# Antibody Fv interactions with a carrier domain-containing protein

The target was a carrier domain-containing protein from Lactobacillales, with the sequence: MNIEKLLSGLVEEKVINDIIGNIEQFEYVPIKNLGVDSLALMELVLRIEEQAGIEIDFDEFEVDSVSTLNKISHFFNQSEELK

The starting Fv, numbered sequentially along each chain, was: VH: QVQLQQSGADLVRPGASVKLSCTASGFDITDDPNHWVKQRPEQGLEWIGRIVPENGDIKYAPKFQDKATLTADTSSNTAYLQLSSLTSEDTAVYYCGRDPFFESWGQGTTLTVSS VL: DIVMTQSQKLMSTSVGDRVSITCKASQIVRTMLAWYQQKPGQSPKPLIYLADKRFTGVPDRFTGSGSGTDFTLTINNVQSDDLADYFCLQNRHSPETFGAGTKLELK

The predicted pose of the binder on its target:
Amino acid sequence: MNIEKLLSGLVEEKVINDIIGNIEQFEYVPIKNLGVDSLALMELVLRIEEQAGIEIDFDEFEVDSVSTLNKISHFFNQSEELK
Amino acid sequence: QVQLQQSGADLVRPGASVKLSCTASGFDITDDPNHWVKQRPEQGLEWIGRIVPENGDIKYAPKFQDKATLTADTSSNTAYLQLSSLTSEDTAVYYCGRDPFFESWGQGTTLTVSS
Amino acid sequence: DIVMTQSQKLMSTSVGDRVSITCKASQIVRTMLAWYQQKPGQSPKPLIYLADKRFTGVPDRFTGSGSGTDFTLTINNVQSDDLADYFCLQNRHSPETFGAGTKLELK
């Protein structure tokens, strides 16, 4: 999961830099508290699809499934599957 | 409505153990790490540790590593702080808090250790 | 452990004043600092996270500033309801650590 590519332009650069250096302290922070509003959320979902190589069913999509970096990372658990 | 409800005040003897509870309502405790904090007038607020109920990961402040045990019961939506070998230094108010950044705090539990 | 120093233990002010409460970290914590208000007999109330962001419901007369090691909580137009203790918290480094607090009282 490339956090910078997911959040660039959606979250302040200084916040992105803090997240990258301290992911453990940010992974349960609601992304709305990081600055991701409803419009930015739509772009974020598209970036998750592209980066994870998946399709998200927008008709059955739950906003809570991407409400934190921890939950977003669940779309990228390919490394655990390869082990 | 998000709320953390802590167990009531307790009076215990030195050398005993006590288990304090923190029950969540309005959210599932597997959503967020649960933290514990000790407050004494002269020592201020001291972070004890936190548990991640989702996966059972625990971190303790070194000062509390041999004093405190953090557990969680996801079926009852409750986090616990167990304090062992109690002394007068353990007399304090204990808070549970919700990540991130302690946005929610429990009401506090007053523990008194007296002979 | 990171020491969080609040150099003022007690500050006296009047309604309508502007006050600034400072917090200094012994090591760089970037923006990973929060502020809390605590009134006697109550649990702490969240004010500011990530140095300068207000929690939902916090009046805009509370502002946070700073990064790195030097942080300030500013209360504009102080109200009588602002009589409380104020604490900073850093969470960049384990263990998380609090400042000793600054008590704000009204004249």

All structures and binding outcomes described here were estimated by computation, and none was measured.

## CDR-L2 and the heavy-chain loops

Round 1 changed VL Leu50 to Phe and VL Asp52 to Asn, giving a poorer predicted binder than the incumbent, the best design so far. Leu50 had packed against target Phe26, while Asp52 had formed a salt bridge with target Lys14. The variant could not be placed reliably on the target. Crowding by the ring or loss of the charge pair could have been responsible.

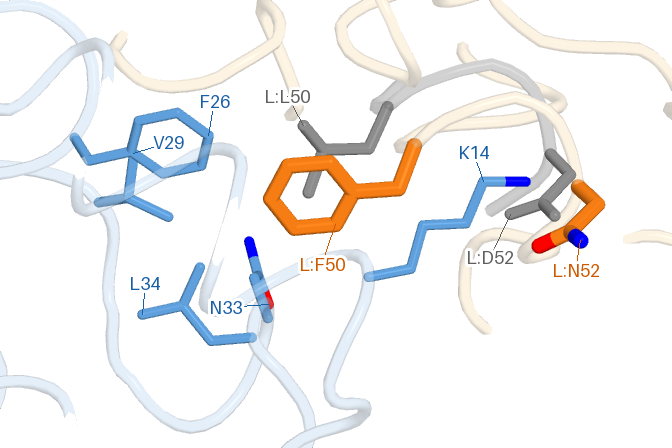
VL Leu50 to Phe and Asp52 to Asn near target Lys14 and Phe26, with old side chains gray, new ones orange and target residues blue. Only one of the repeated predictions is pictured each time, with dashes for its possible hydrogen bonds; the description keeps to bonds found in a majority of the models.

Round 2 paired VH Arg50 to Ser with VH Pro100 to Phe. Predicted binding was about the same, and the incumbent stayed. Neither residue at position 50 touched the target consistently. In CDR-H3, proline had rested on target Val29 and Pro30, whereas phenylalanine met Gln25 and Val29. The pose shifted, gaining a salt bridge from VH Asp32 to target Lys71 but losing one from VH Lys59 to target Glu24, among other exchanges that may have cancelled out.

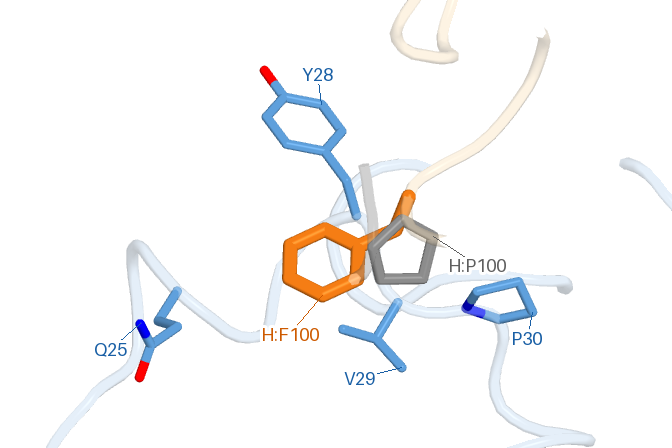
VH Pro100 to Phe beside target Gln25, Tyr28, Val29 and Pro30.

## CDR-L1 and the nonpolar patch around target Phe26

In round 3, VL Arg30 to Gln left predicted binding essentially level and was not adopted. Arginine had packed against target Asp18, formed a salt bridge with it and hydrogen-bonded to the backbone of target Asn17. Glutamine instead bonded to target Asn22, suggesting that the positive charge was dispensable.

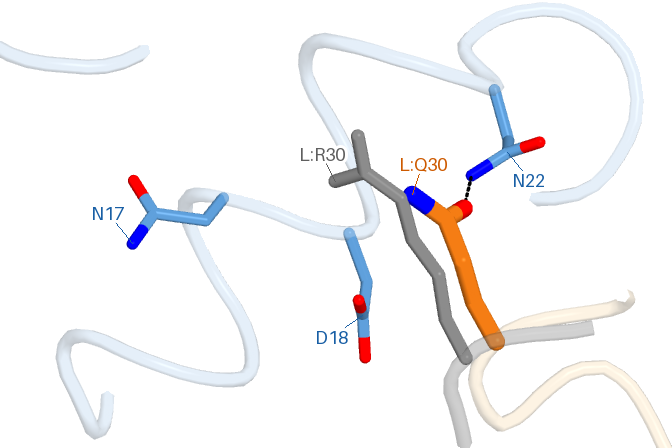
VL Arg30 to Gln with target Asn17, Asp18 and Asn22.

VL Met32 to Lys, in round 4, was expected to hurt. Methionine had lain against target Asn22, Gln25 and Phe26, and no dependable pose emerged with lysine. The two are similar in length, so the likely cost was placing a charge where a nonpolar side chain had packed.

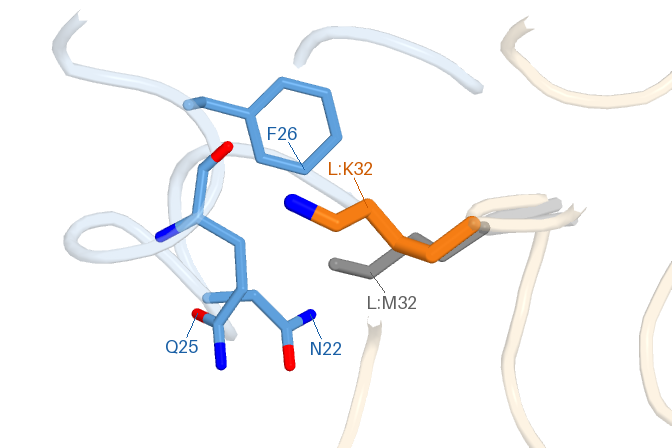
VL Met32 to Lys, laid onto the earlier design's pose, near target Asn22, Gln25 and Phe26.

Round 5 tried VL Met32 to Ala, which was also inferior by the score. Again the binding mode was uncertain. Alanine is nonpolar but probably too short to span the same three target residues, so the position appeared to need reach as well as neutrality.

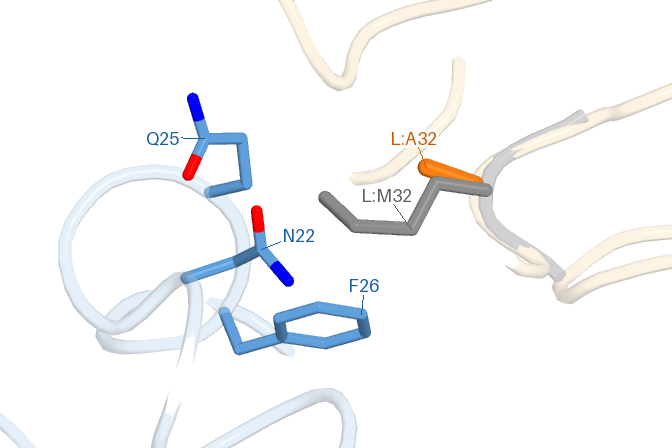
VL Met32 to Ala facing target Asn22, Gln25 and Phe26.

Round 6 combined VH Glu103 to Pro with VL Arg30 to Tyr, and a weaker binder was expected. Glu103 had only grazed target Asn33, while Arg30 had engaged target Asn17 and Asp18. With no trustworthy pose, a CDR-H3 backbone constrained by proline and an ill-fitting ring in CDR-L1 were both possible causes.

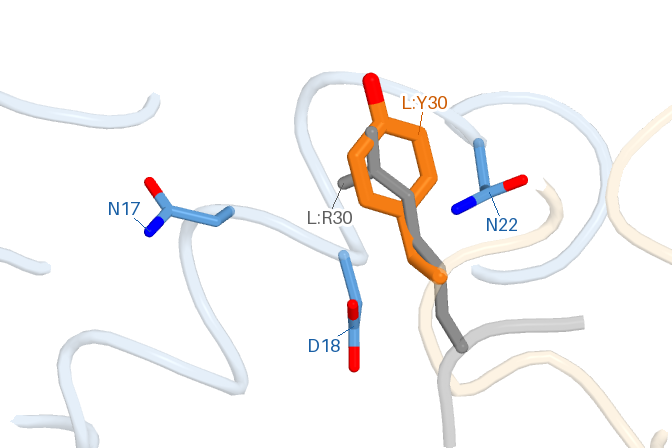
VL Arg30 to Tyr near target Asn17, Asp18 and Asn22.

In round 7, VL Leu50 to Met produced a poorer predicted binder. Its pose was unresolved, leaving no clear replacement for leucine's contact with target Phe26. Since methionine is also hydrophobic, this result, consistent with round 1, suggested that leucine's compact, branched shape mattered.

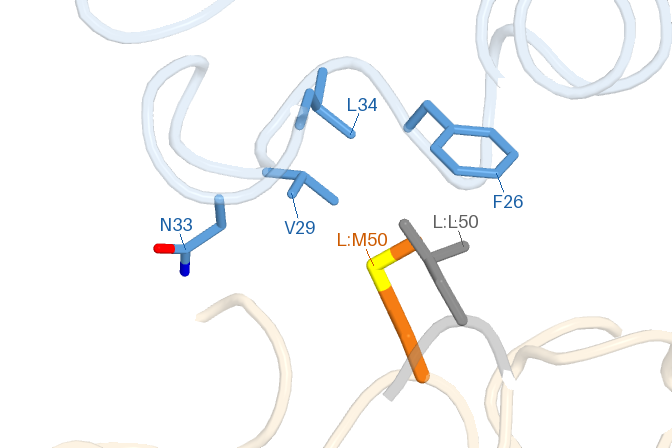
VL Leu50 to Met among target Phe26, Val29, Asn33 and Leu34.

## CDR-L3 beside target Asn22 and Gln25

Round 8 changed VL Arg92 to Tyr with little effect on predicted binding, so arginine was retained. It had hydrogen-bonded to target Asn22 and made a backbone hydrogen bond with Gln25. Tyrosine packed against target Asp18, Asn22 and Phe26, with a backbone bond to Asn22. However, the pose moved, and VH Phe101 lost target Val29 while VL Met32 lost Asn22. The added packing was apparently offset elsewhere.

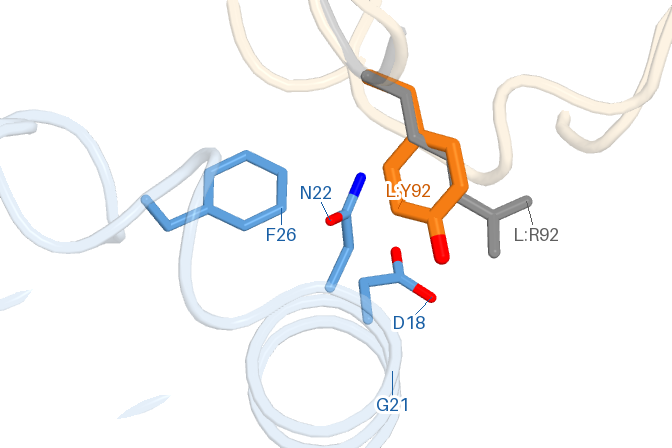
VL Arg92 to Tyr near target Asp18, Gly21, Asn22 and Phe26, with the old binder laid onto the new pose.

VL Asn91 to Ser, in round 9, was expected to weaken binding. Asparagine had made only marginal contact with target Gln25, yet the variant had no reliable pose. The contacts did not explain this, although asparagine may have supported the loop's shape.

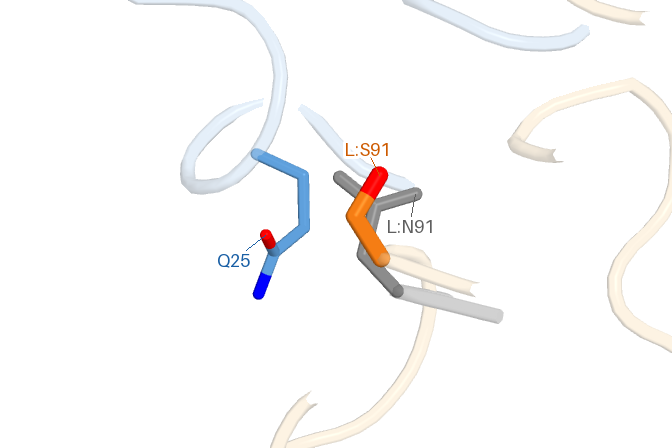
VL Asn91 to Ser beside target Gln25.

## The heavy chain around target Tyr28 and Val29

Round 10 introduced VH Asp31 to Thr and VH Glu54 to Phe. The variant was comparable by the score and was set aside. Position 31 brushed target Tyr28 and Lys71 in both forms, while position 54 traded a hydrogen bond with target Asn70 for a glancing contact with His74. New salt bridges from VH Asp32 and Glu103 to target Lys71 and Lys32, respectively, may have balanced contacts lost by VL Met32 and Tyr49.

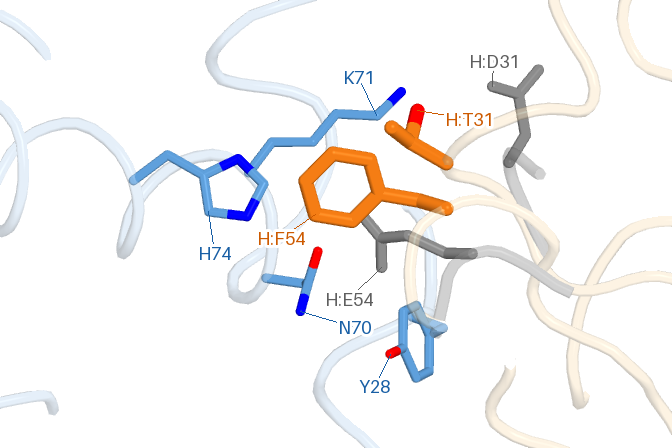
VH Asp31 to Thr and Glu54 to Phe near target Tyr28, Asn70, Lys71 and His74.

Round 11 joined VH Phe101 to Leu with VL Glu96 to Tyr. The result was a better predicted binder and became the incumbent. Leucine kept phenylalanine's contact with target Val29 and also reached Asn33, although VL Arg30 stopped packing against target Asp18. Neither residue at VL position 96 made a persistent target contact. A better fit of leucine, or removal of a negative charge near an acidic target, might have helped, but the two were not tested separately.

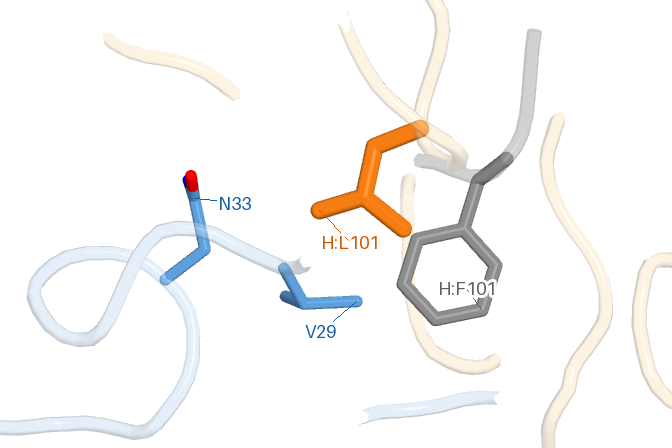
VH Phe101 to Leu against target Val29 and Asn33.

In round 12, VH Val52 to Ile with VH Asp99 to Ser was inferior by the score. Isoleucine packed against target Tyr28 as valine had, but serine lost the contact that Asp99 made with target Pro30 in the incumbent. That loss was a plausible cause, though the extra bulk at position 52 could not be excluded.

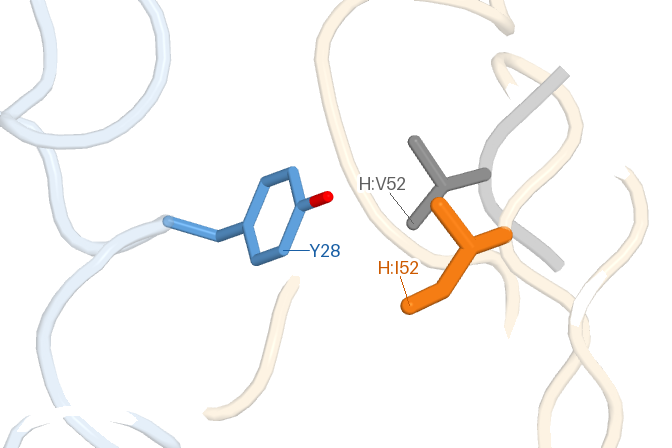
VH Val52 to Ile against target Tyr28.

Round 13 changed VH Val52 to His and VH Asn55 to Leu, yielding a far poorer predicted binder. Both CDR-H2 residues had faced target Tyr28, valine packing on it and asparagine scarcely reaching it. The variant's placement was uncertain. A larger, polar ring may have fitted badly at position 52, or leucine may have disturbed the loop.

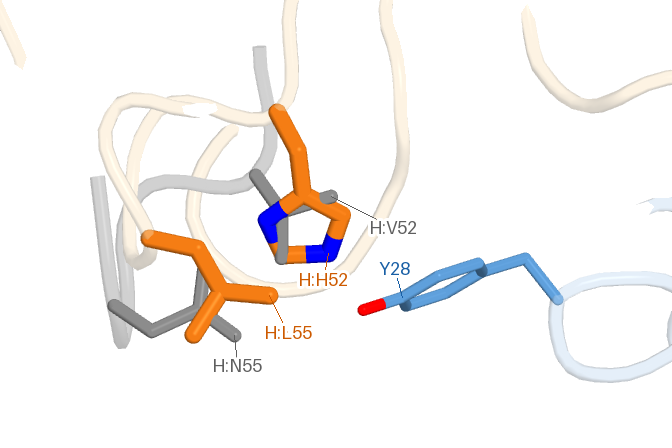
VH Val52 to His and Asn55 to Leu around target Tyr28.

VH Pro100 to Ile and VL Arg92 to Val, together in round 14, were expected to hurt greatly. The incumbent's proline had packed on target Tyr28 and Val29, and its arginine had bonded to target Asn22 and Gln25. No convincing pose remained. Since variants with aromatic residues at either position had held level, branching close to the backbone may have been the difficulty in one or both loops.

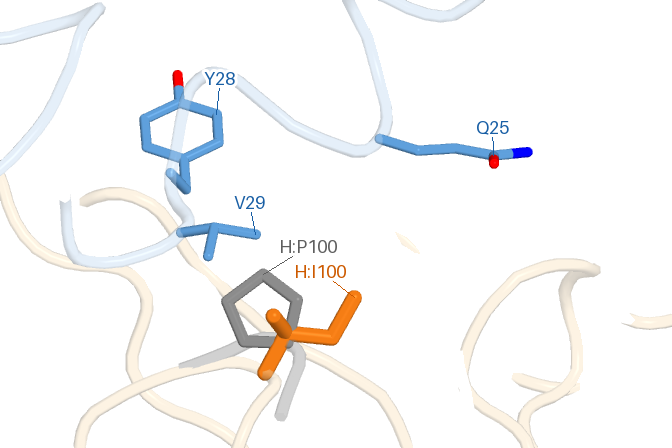
VH Pro100 to Ile near target Gln25, Tyr28 and Val29.

## CDR-H1 and CDR-L1

Round 15 made VH Asp32 to Thr and VL Arg30 to Met. This design was superior by the score, and both edits were carried forward. Asp32 had formed a salt bridge with target Lys71 but sat near the like-charged target Asp64; threonine merely skimmed target Tyr28. Methionine replaced arginine's salt bridge to target Asp18 with packing against the same residue. Relief of repulsion, the new packing or both could have outweighed the lost charge pairs.

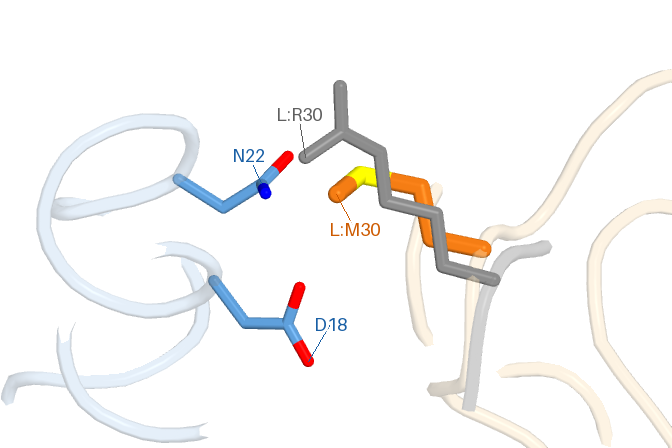
VL Arg30 to Met near target Asp18 and Asn22.

With VH Pro33 to Val alone, round 16 gave a design expected to be a stronger binder, and it replaced the incumbent. Both residues packed against target Tyr28. Elsewhere, VH Glu54 gained packing on Tyr28 while losing a hydrogen bond to target His74, VH Pro100 exchanged Tyr28 for target Pro30, and VH Leu101 lost target Val29. VL Met30 also reached target Asn17. Valine may have freed the backbone enough for the loops to settle more favorably.

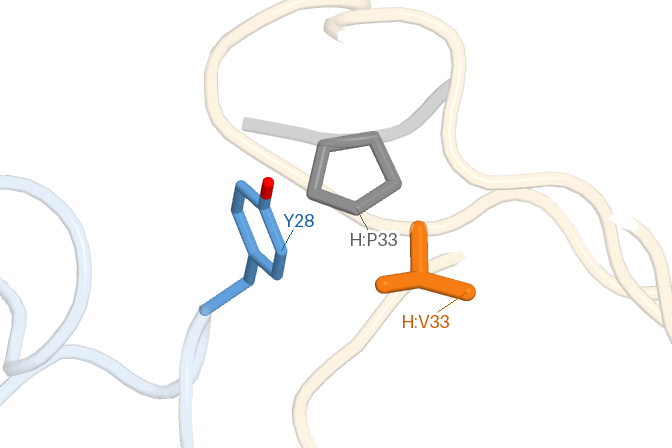
VH Pro33 to Val against target Tyr28.

Round 17 changed VL Met30 to Glu and VL Thr31 to Ile, and the variant was far inferior by the score. Methionine had packed on target Asn17 and Asp18, whereas glutamate brought a negative charge against Asp18. Threonine's hydrogen bond to Asp18 gave way to a backbone bond and isoleucine packing on target Lys14, Val15 and Asp18. VL Met32 and Leu50 also lost contacts with target Asp18 and Val15, respectively. Repulsion was a likely contributor, though loss of the threonine hydroxyl could have shared the blame.

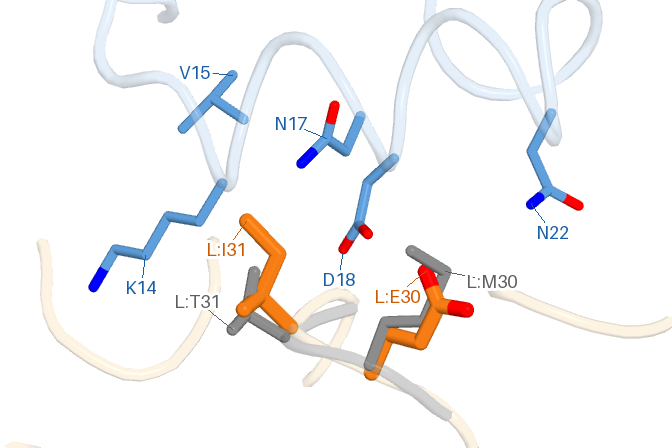
VL Met30 to Glu and Thr31 to Ile near target Lys14, Val15, Asn17, Asp18 and Asn22.

## The interface as a whole

The best design, from round 16, was a far better predicted binder than the start and had a confidently modelled interface. It carried VH Asp32 to Thr, Pro33 to Val and Phe101 to Leu, together with VL Arg30 to Met and Glu96 to Tyr.

Its sequence was: VH: QVQLQQSGADLVRPGASVKLSCTASGFDITDTVNHWVKQRPEQGLEWIGRIVPENGDIKYAPKFQDKATLTADTSSNTAYLQLSSLTSEDTAVYYCGRDPLFESWGQGTTLTVSS VL: DIVMTQSQKLMSTSVGDRVSITCKASQIVMTMLAWYQQKPGQSPKPLIYLADKRFTGVPDRFTGSGSGTDFTLTINNVQSDDLADYFCLQNRHSPYTFGAGTKLELK

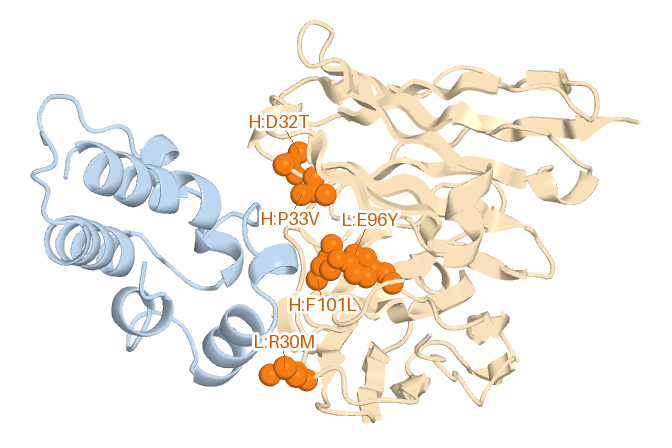
The whole final complex, with the target pale blue, the binder pale orange and side chains that differ from the start as orange spheres.

The predictions favored closely fitting nonpolar side chains at the core. VL Met32 and Leu50 covered target Phe26, VH Val33 and Val52 met target Tyr28, and VH Pro100 rested on target Val29 and Pro30. Target Gln25 received backbone hydrogen bonds from VL Asn91 and Arg92, and in this design VL Tyr96 packed against it too. At target Asp18, the favored arrangement was neutral, with VL Met30 packing and VL Thr31 hydrogen-bonding.

Around this core, VL Tyr49 engaged target Asn33, and VH Glu54 bonded to target Tyr28 and Asn70. Salt bridges joined VL Asp52 to target Lys14, VL Lys53 to target Glu12, VH Arg50 and Lys59 to target Glu24, and VH Asp31 to target Lys71, although Asp31 also lay near target Asp64.

The clearest things to avoid, by prediction, were lysine or alanine at VL 32, methionine at VL 50 and serine at VL 91. Paired edits also cautioned, less decisively, against an acid facing target Asp18, larger residues at VH 52, and beta-branched residues at VH 100 and VL 92.